# Alanines Ringed by Charge: Editing a Nanobody Against a Bacterial Phosphotransferase-Domain Protein

The target is an aminoglycoside phosphotransferase domain-containing protein from bacteria. The site studied here poses a mixed chemical problem. Its helices present a run of small alanines (A25, A29, A33, A64, A71, A74) along with L67 and V70, which offer greasy but shallow footing. Around them sit acids (E26, E38, D60, D68), a base (R37) and two histidines (H63, H80). A binder has to cover the shallow part while giving the charged groups suitable partners.

Target sequence: MIVRPPSADSFLALYNGRLQGMLTAELHAQTAAALPRECTWHLIHPQAQPTPTIEPLAGDVVHAQFLDLVAELAALHALHRGTGWTFVGEHGHEWLIKVFNPRQCGNGCGCYTPPVWRVYTTLCPSAAALAATAPPPPDPTLFATFSERARQFFHTGGAG

The binder is a nanobody, a single antibody domain that makes contact mostly through three loops, CDR1, CDR2 and CDR3. Its residues are numbered sequentially along the chain.

Starting binder sequence: QVQLAETGGGLVQPGGARTLSCAASESIARLFLVGWYRQAPGKPRELVAEIYKDGSTYYGDSLKGRFTISRDNAANTVNLQMNNLAPEDTALYYCNAFLVSEDSAAHYWGQGTQVTVSS

In the starting model, binder F32 (CDR1) lies on target A29. In CDR2, E50 forms a salt bridge with R37, while Y52 and Y58 reach A33, R37, H63 and D60. In CDR3, F98 covers L67 and V70, V100 sits by A25, E26 and A29, and H107 meets L67 and D68. One awkward spot is D61, an acid close to the target's E38.

Structures and outcomes alike are computed, with binding judged from modelled complexes and how well their interfaces score, not measured in a lab. Each step edits the parent, meaning the best design so far.

## Y52F + Y58S

Both edits fall in CDR2. Y52 rests on the target's A33 and hydrogen-bonds to R37 and H63. Y58 packs against R37 and D60 and hydrogen-bonds to D60. Y52F keeps the ring but drops the hydroxyl; Y58S keeps a hydroxyl but drops the ring. Would the pair likely compromise the binder's hold on the target?

Yes, by a wide margin in the predictions, so the parent is unchanged. The model no longer settles on a placement, leaving no new contacts to read. A likely reason is that polar contacts and ring packing are lost together, though the pair cannot show which edit matters more.

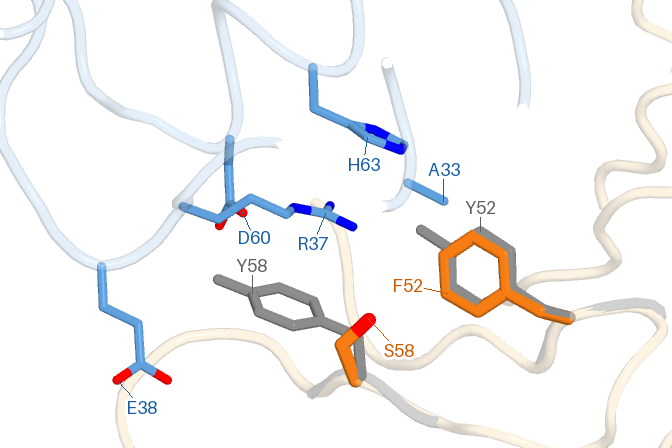
Close-up of Y52F and Y58S laid onto the earlier design's pose, with target residues A33, R37, E38, D60 and H63; the old side chains are gray, the new ones orange and the target's residues blue. The close-ups each come from a single predicted structure, whose polar contacts are dashed; only those that persist from model to model count as bonds in the text.

## R30S + E102G

R30, in CDR1, has no steady contact with the target. E102, in CDR3, only grazes T24, A25 and E26. R30S swaps a long basic side chain for a small polar one, and E102G removes an acidic side chain altogether. What happens to predicted affinity when both are introduced?

It rises, and both edits are carried into the new parent. G102 still brushes A25. Elsewhere, E50 gains a hydrogen bond to H63 while Y52 loses its own, and D103 now packs against H80. Removing an acid from beside the target's E26 may ease a like-charge clash, but the two edits were not separated.

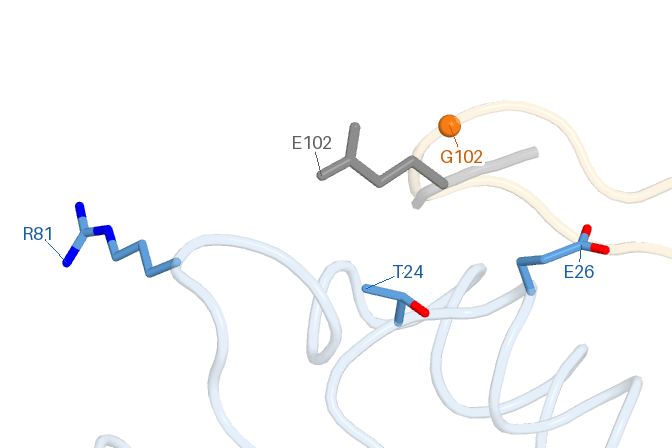
Close-up of E102G, with target residues T24, E26 and R81.

## E50R + F98W

In the new parent, CDR2's E50 pairs with the target's R37 and also packs on and hydrogen-bonds to H63. CDR3's F98 covers L67 and V70. E50R reverses a charge, while F98W enlarges an aromatic ring. Is this combination predicted to damage binding?

It is, and severely; the parent stays. No dependable placement comes out of the model. Putting R50 where an acid had faced R37 would set two positive charges against each other, which probably hurts. Whether the bulkier W98 adds to the trouble can't be told from this pair.

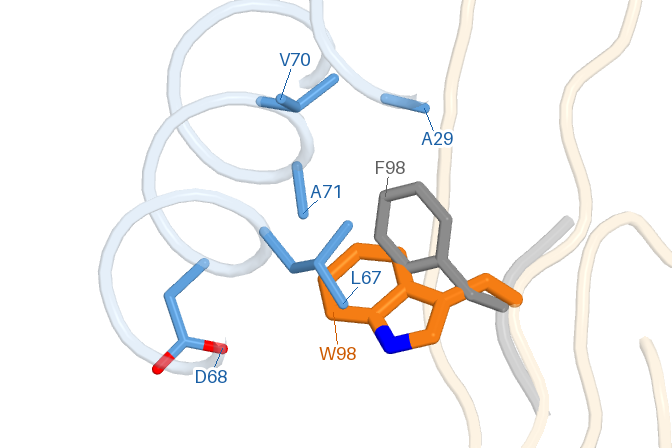
Close-up of F98W laid onto the earlier design's pose, with target residues A29, L67, D68, V70 and A71.

## Y52D

Y52 comes up again, this time alone. In the parent it packs on the target's A33 and hydrogen-bonds to R37. Y52D replaces the aromatic ring with a short acid, which could in principle attract R37. Would that be a gain or a loss for predicted binding?

A loss, and a large one, so Y52 remains. Again the model finds no trustworthy pose. The negative charge evidently does not make up for what is removed; the likely cost is the ring that covered A33.

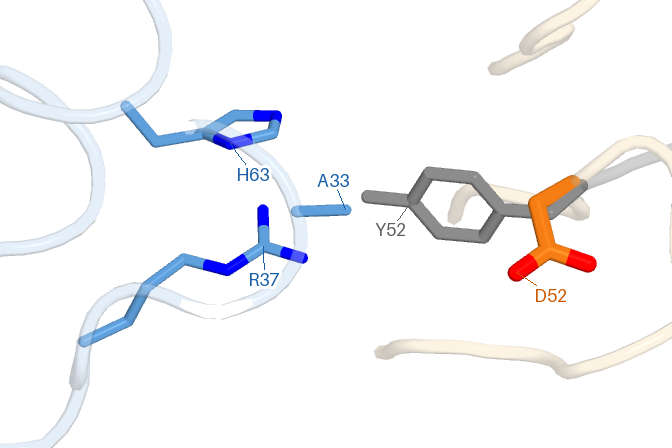
Close-up of Y52D laid onto the earlier design's pose, with target residues A33, R37 and H63.

## F32I + F98R

These edits touch two aromatic residues. F32, in CDR1, packs on the target's A29, Q30 and A33; F98, in CDR3, packs on L67 and V70. F32I stays greasy but gives up the ring, and F98R brings in a long positive charge. Would the two together likely weaken the binder's hold?

Yes, the predicted hold weakens greatly, and the parent stands. The modelled complex loses its defined arrangement. Placing a charged R98 against greasy L67 and V70 is a plausible cause, but F32I may contribute as well.

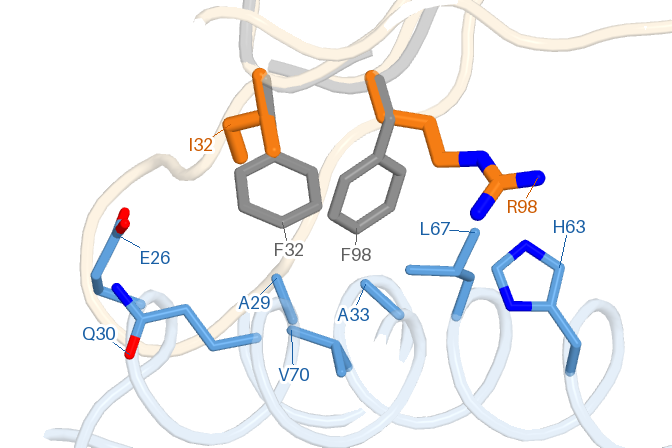
Close-up of F98R and F32I laid onto the earlier design's pose, with target residues E26, A29, Q30, A33, H63, L67 and V70.

## L33Y + D103V

L33, in CDR1, makes only slight contact with the target's L67. D103, in CDR3, packs on H80. L33Y adds a larger, aromatic side chain, and D103V trades an acid for a greasy group. What happens to predicted affinity?

It falls sharply, and neither edit is kept. Yet the contacts look respectable: Y33 now packs on L67, V103 moves to L79, Y52 gains a hydrogen bond to H63, and the backbone of G102 hydrogen-bonds to E26. E50 loses its hydrogen bond to H63. That single loss hardly explains so large a drop, so the cause stays open; bulk at position 33 is one candidate.

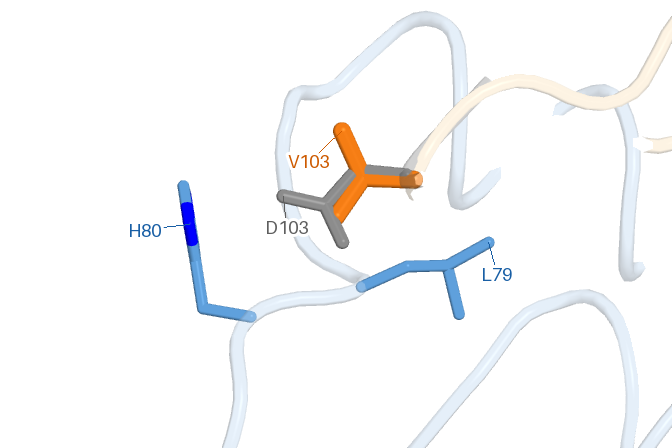
Close-up of D103V, with target residues L79 and H80.

## H107R

H107 sits late in CDR3, packing on the target's L67 and D68 and hydrogen-bonding to D68. H107R offers a longer side chain with a firm positive charge. Is it predicted to damage binding to the target?

It isn't; predicted binding improves, and H107R joins R30S and E102G in the parent. R107 keeps the packing on L67 and D68, forms a salt bridge with D68 and hydrogen-bonds to the backbone of A64. Since this edit was made alone, the gain belongs to it, and the full positive charge facing an acid is the probable reason.

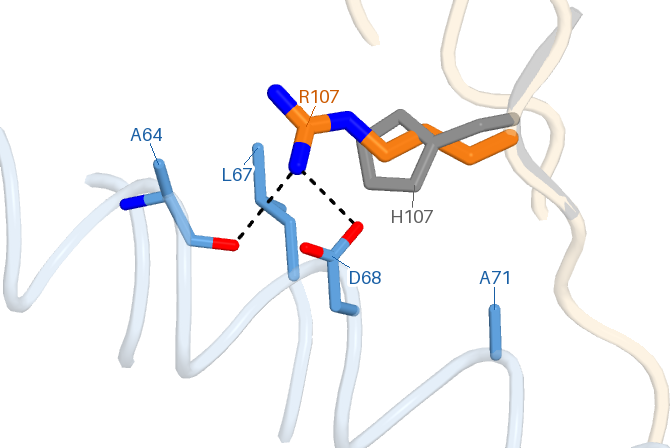
Close-up of H107R, with target residues A64, L67, D68 and A71.

## E50D

E50 holds a salt bridge with the target's R37 and both packs on and hydrogen-bonds to H63. E50D keeps the negative charge on a side chain one carbon shorter. Would it be a gain or a loss for binding?

Neither one, by prediction; the parent keeps E50. D50 retains the salt bridge but gives up H63. Y52 takes on hydrogen bonds to H63 and to the backbone of A32 and A33, while losing the one to R37, and F32 loses its packing on Q30 and A33. Keeping the charge opposite R37 probably matters most here, with the other changes roughly balancing.

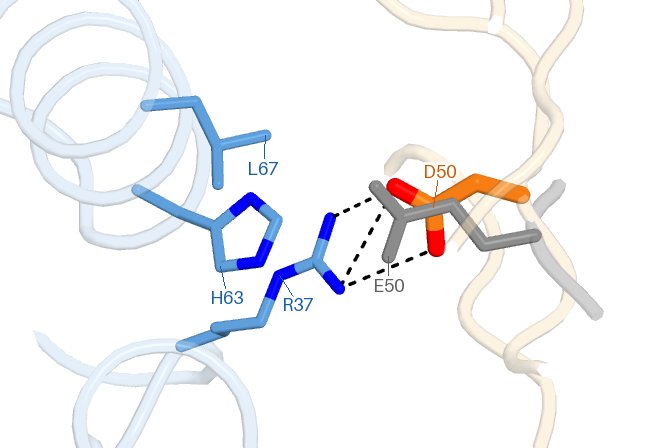
Close-up of E50D, with target residues R37, H63 and L67.

## S104G + R107Y

Both edits are in CDR3. S104 grazes the target's A25 and A74, while R107 has its salt bridge with D68, its packing on L67 and D68, and its hydrogen bond to the backbone of A64. S104G removes a small side chain; R107Y exchanges the positive charge for an aromatic ring. Would the hold likely suffer?

Yes, heavily, according to the predictions, so S104 and R107 stay. The pose becomes too uncertain to interpret. Loss of the charge that paired with D68 is the likelier culprit, though S104G could also play a part.

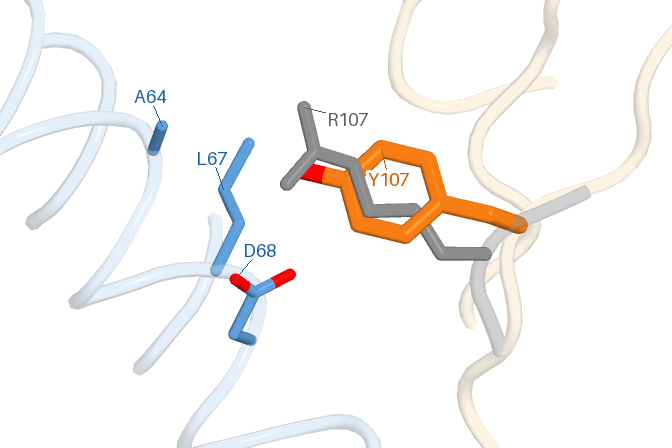
Close-up of R107Y, with target residues A64, L67 and D68.

## A106P

A106 is R107's neighbour in CDR3 and has only a faint contact with the target's A71. A106P puts a rigid proline into the loop. What happens to predicted affinity?

It drops steeply, and A106 is retained. The model can't place the variant with any assurance. With so little direct contact to lose, the likely problem is the loop itself: proline restricts the backbone, which may disturb the neighbours that do the work.

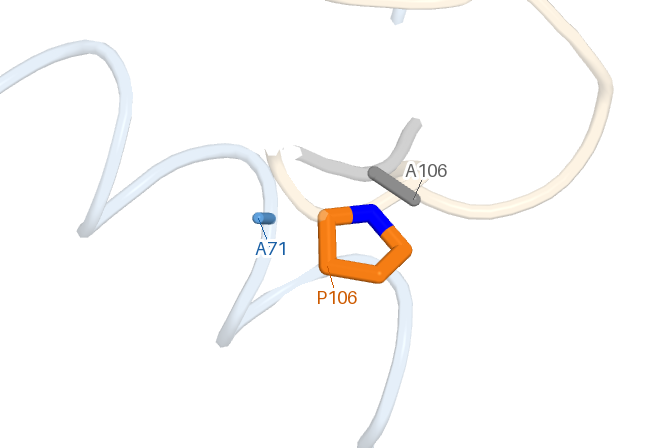
Close-up of A106P laid onto the earlier design's pose, with target residue A71.

## G102P + R107T

G102, one of the edits already carried forward, lightly touches the target's A25. R107 pairs with D68, packs on L67 and D68, and hydrogen-bonds to the backbone of A64. G102P stiffens the loop, and R107T leaves a short, uncharged side chain. Is the pair predicted to damage binding?

It is, by a large margin, and the parent holds. P102 packs on E26, but T107 makes only glancing contact with L67, D68 and A71, and F32 loses its packing on Q30 and A33. The missing salt bridge probably costs the most, although the proline's share is unknown.

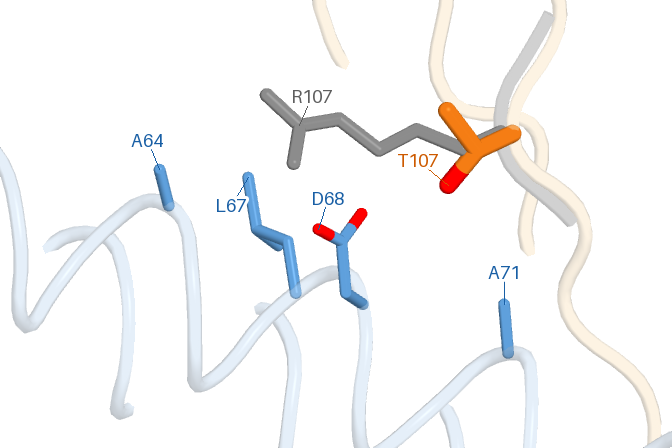
Close-up of R107T, with target residues A64, L67, D68 and A71.

## D103T

D103, in CDR3, packs on the target's H80. D103T replaces its charge with a small, neutral side chain that is still polar. Would this be a gain or a loss for binding?

Neither, the predictions say, and D103 stays in the parent. T103 packs on both L79 and H80, while F32 loses its contact with Q30. The acid's charge appears dispensable here, presumably because a side chain of similar size can still cover H80.

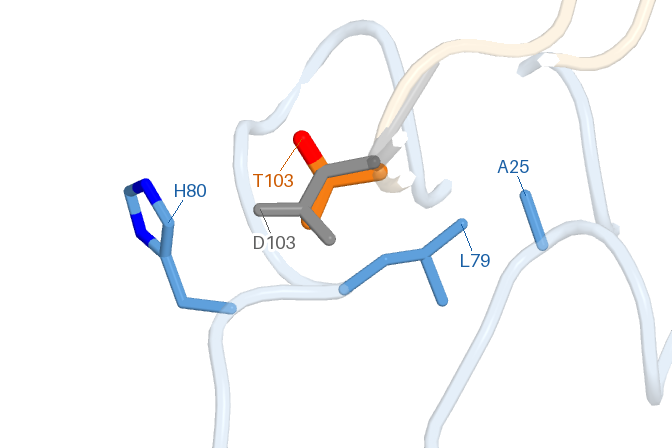
Close-up of D103T, with target residues A25, L79 and H80.

## D54N

D54 lies in CDR2 but has no steady contact with the target. D54N removes its charge while barely changing its size. Would it likely compromise the hold?

Unlikely; the predicted hold stays about the same, and D54 is left in place. N54 makes no steady contact either, which fits a position that sits apart from the interface.

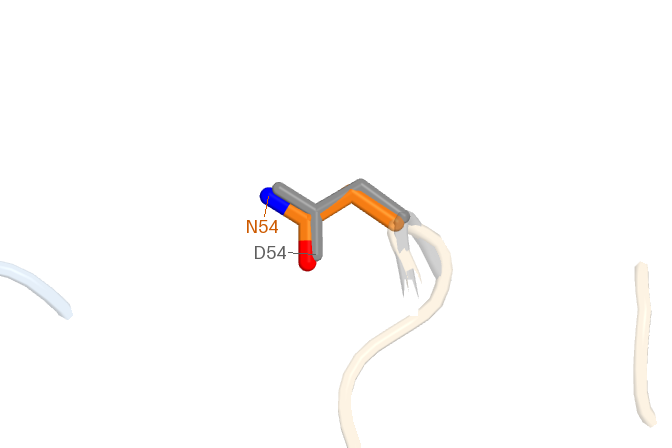
Close-up of D54N, where no target residue is close enough to be drawn.

## L33D

L33, in CDR1, has slight contact with the target's H63 and L67. L33D, made alone, turns a greasy side chain into a charged one. What happens to predicted affinity?

It falls a long way, and L33 is kept. No reliable pose emerges. An acid is poorly suited to a spot beside greasy L67, and that mismatch may outweigh any attraction to H63.

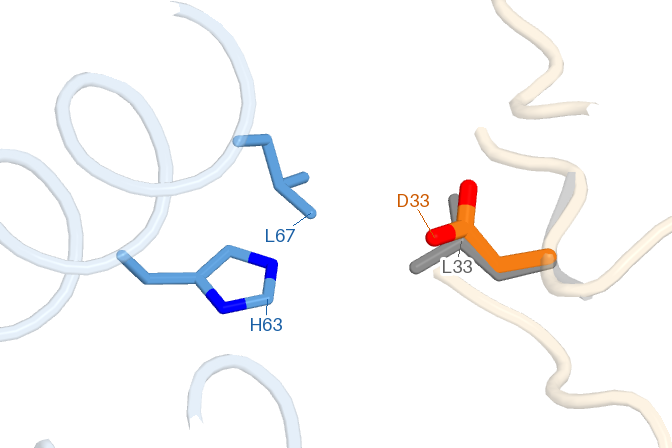
Close-up of L33D laid onto the earlier design's pose, with target residues H63 and L67.

## F32N + S104W

F32 packs on the target's A29, Q30 and A33, and S104 grazes A25 and A74. F32N swaps an aromatic ring for a small polar group, whereas S104W puts a very large ring in place of a small side chain. Is the pair predicted to damage binding?

It is, badly, so neither edit is adopted. N32 merely brushes E26 and A29, W104 gains nothing beyond light touches on A25 and A74, and E50 no longer packs on H63. Losing the greasy ring over the alanines is a likely cause, but W104's bulk may matter too.

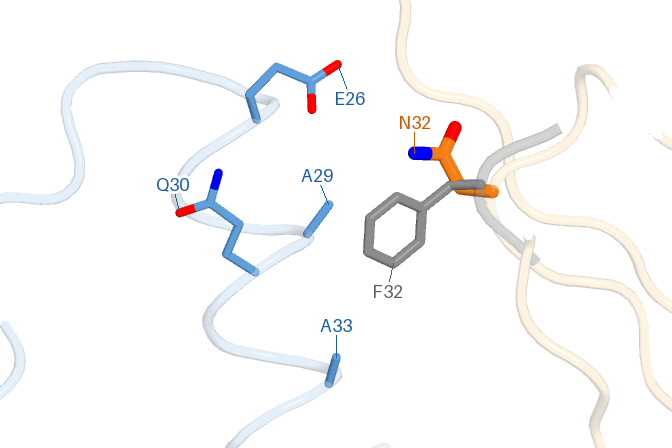
Close-up of F32N, with target residues E26, A29, Q30 and A33.

## Y52H

Y52 packs on the target's A33 and hydrogen-bonds to R37. Y52H keeps an aromatic ring, though a smaller one without the hydroxyl. Would it be a gain or a loss for predicted binding?

A loss, plain but not among the largest, and Y52 stays. H52 still packs on A33, but the hydrogen bond to R37 is gone. That missing polar contact is the likely reason.

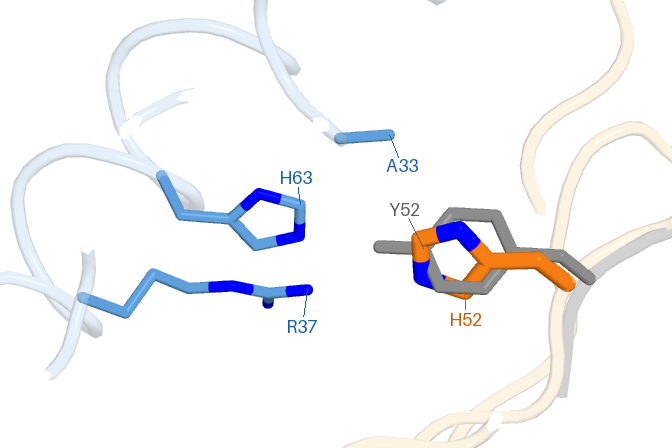
Close-up of Y52H, with target residues A33, R37 and H63.

## The design that comes out on top

The overall best is the parent formed at the H107R step: the starting nanobody plus R30S, E102G and H107R. It is predicted to bind far better than the start, with a confidently modelled interface.

Final binder sequence: QVQLAETGGGLVQPGGARTLSCAASESIASLFLVGWYRQAPGKPRELVAEIYKDGSTYYGDSLKGRFTISRDNAANTVNLQMNNLAPEDTALYYCNAFLVSGDSAARYWGQGTQVTVSS

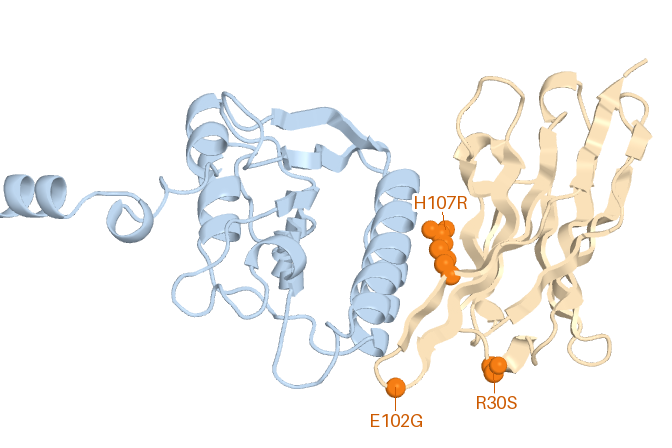
The whole final complex, with the target in pale blue, the binder in pale orange and the side chains that differ from the start shown as orange spheres.

## What this target wants from a binder

The predictions favor a positive charge at binder position 107, facing the target's D68. Arginine beat histidine in a clean comparison, and both replacements without that charge fared far worse, though each came with a second edit.

At position 50 they favor an acid opposite R37. Aspartate serves about as well as glutamate, while the one test of arginine, made alongside F98W, did badly. Position 52 wants tyrosine's ring and hydroxyl together: aspartate and histidine each lose on their own, and phenylalanine lost in a pair. Y58 probably helps through R37 and D60, but it was never tested alone.

Over the alanines and L67 and V70, the safest choice is to keep phenylalanine at 32 and 98, since every tested change there came in a losing pair. Leucine at 33 also looks worth keeping: acid fails there, and tyrosine failed alongside another edit.

Within CDR3, avoid proline at 106, and be wary of it at 102. An acid at 102, near E26, is best left out, though that gain arrived together with R30S. Positions 54 and 103 tolerate the neutral swaps tried alone, so they offer room for change but little predicted benefit. D61, still close to the target's E38, remains an untested question.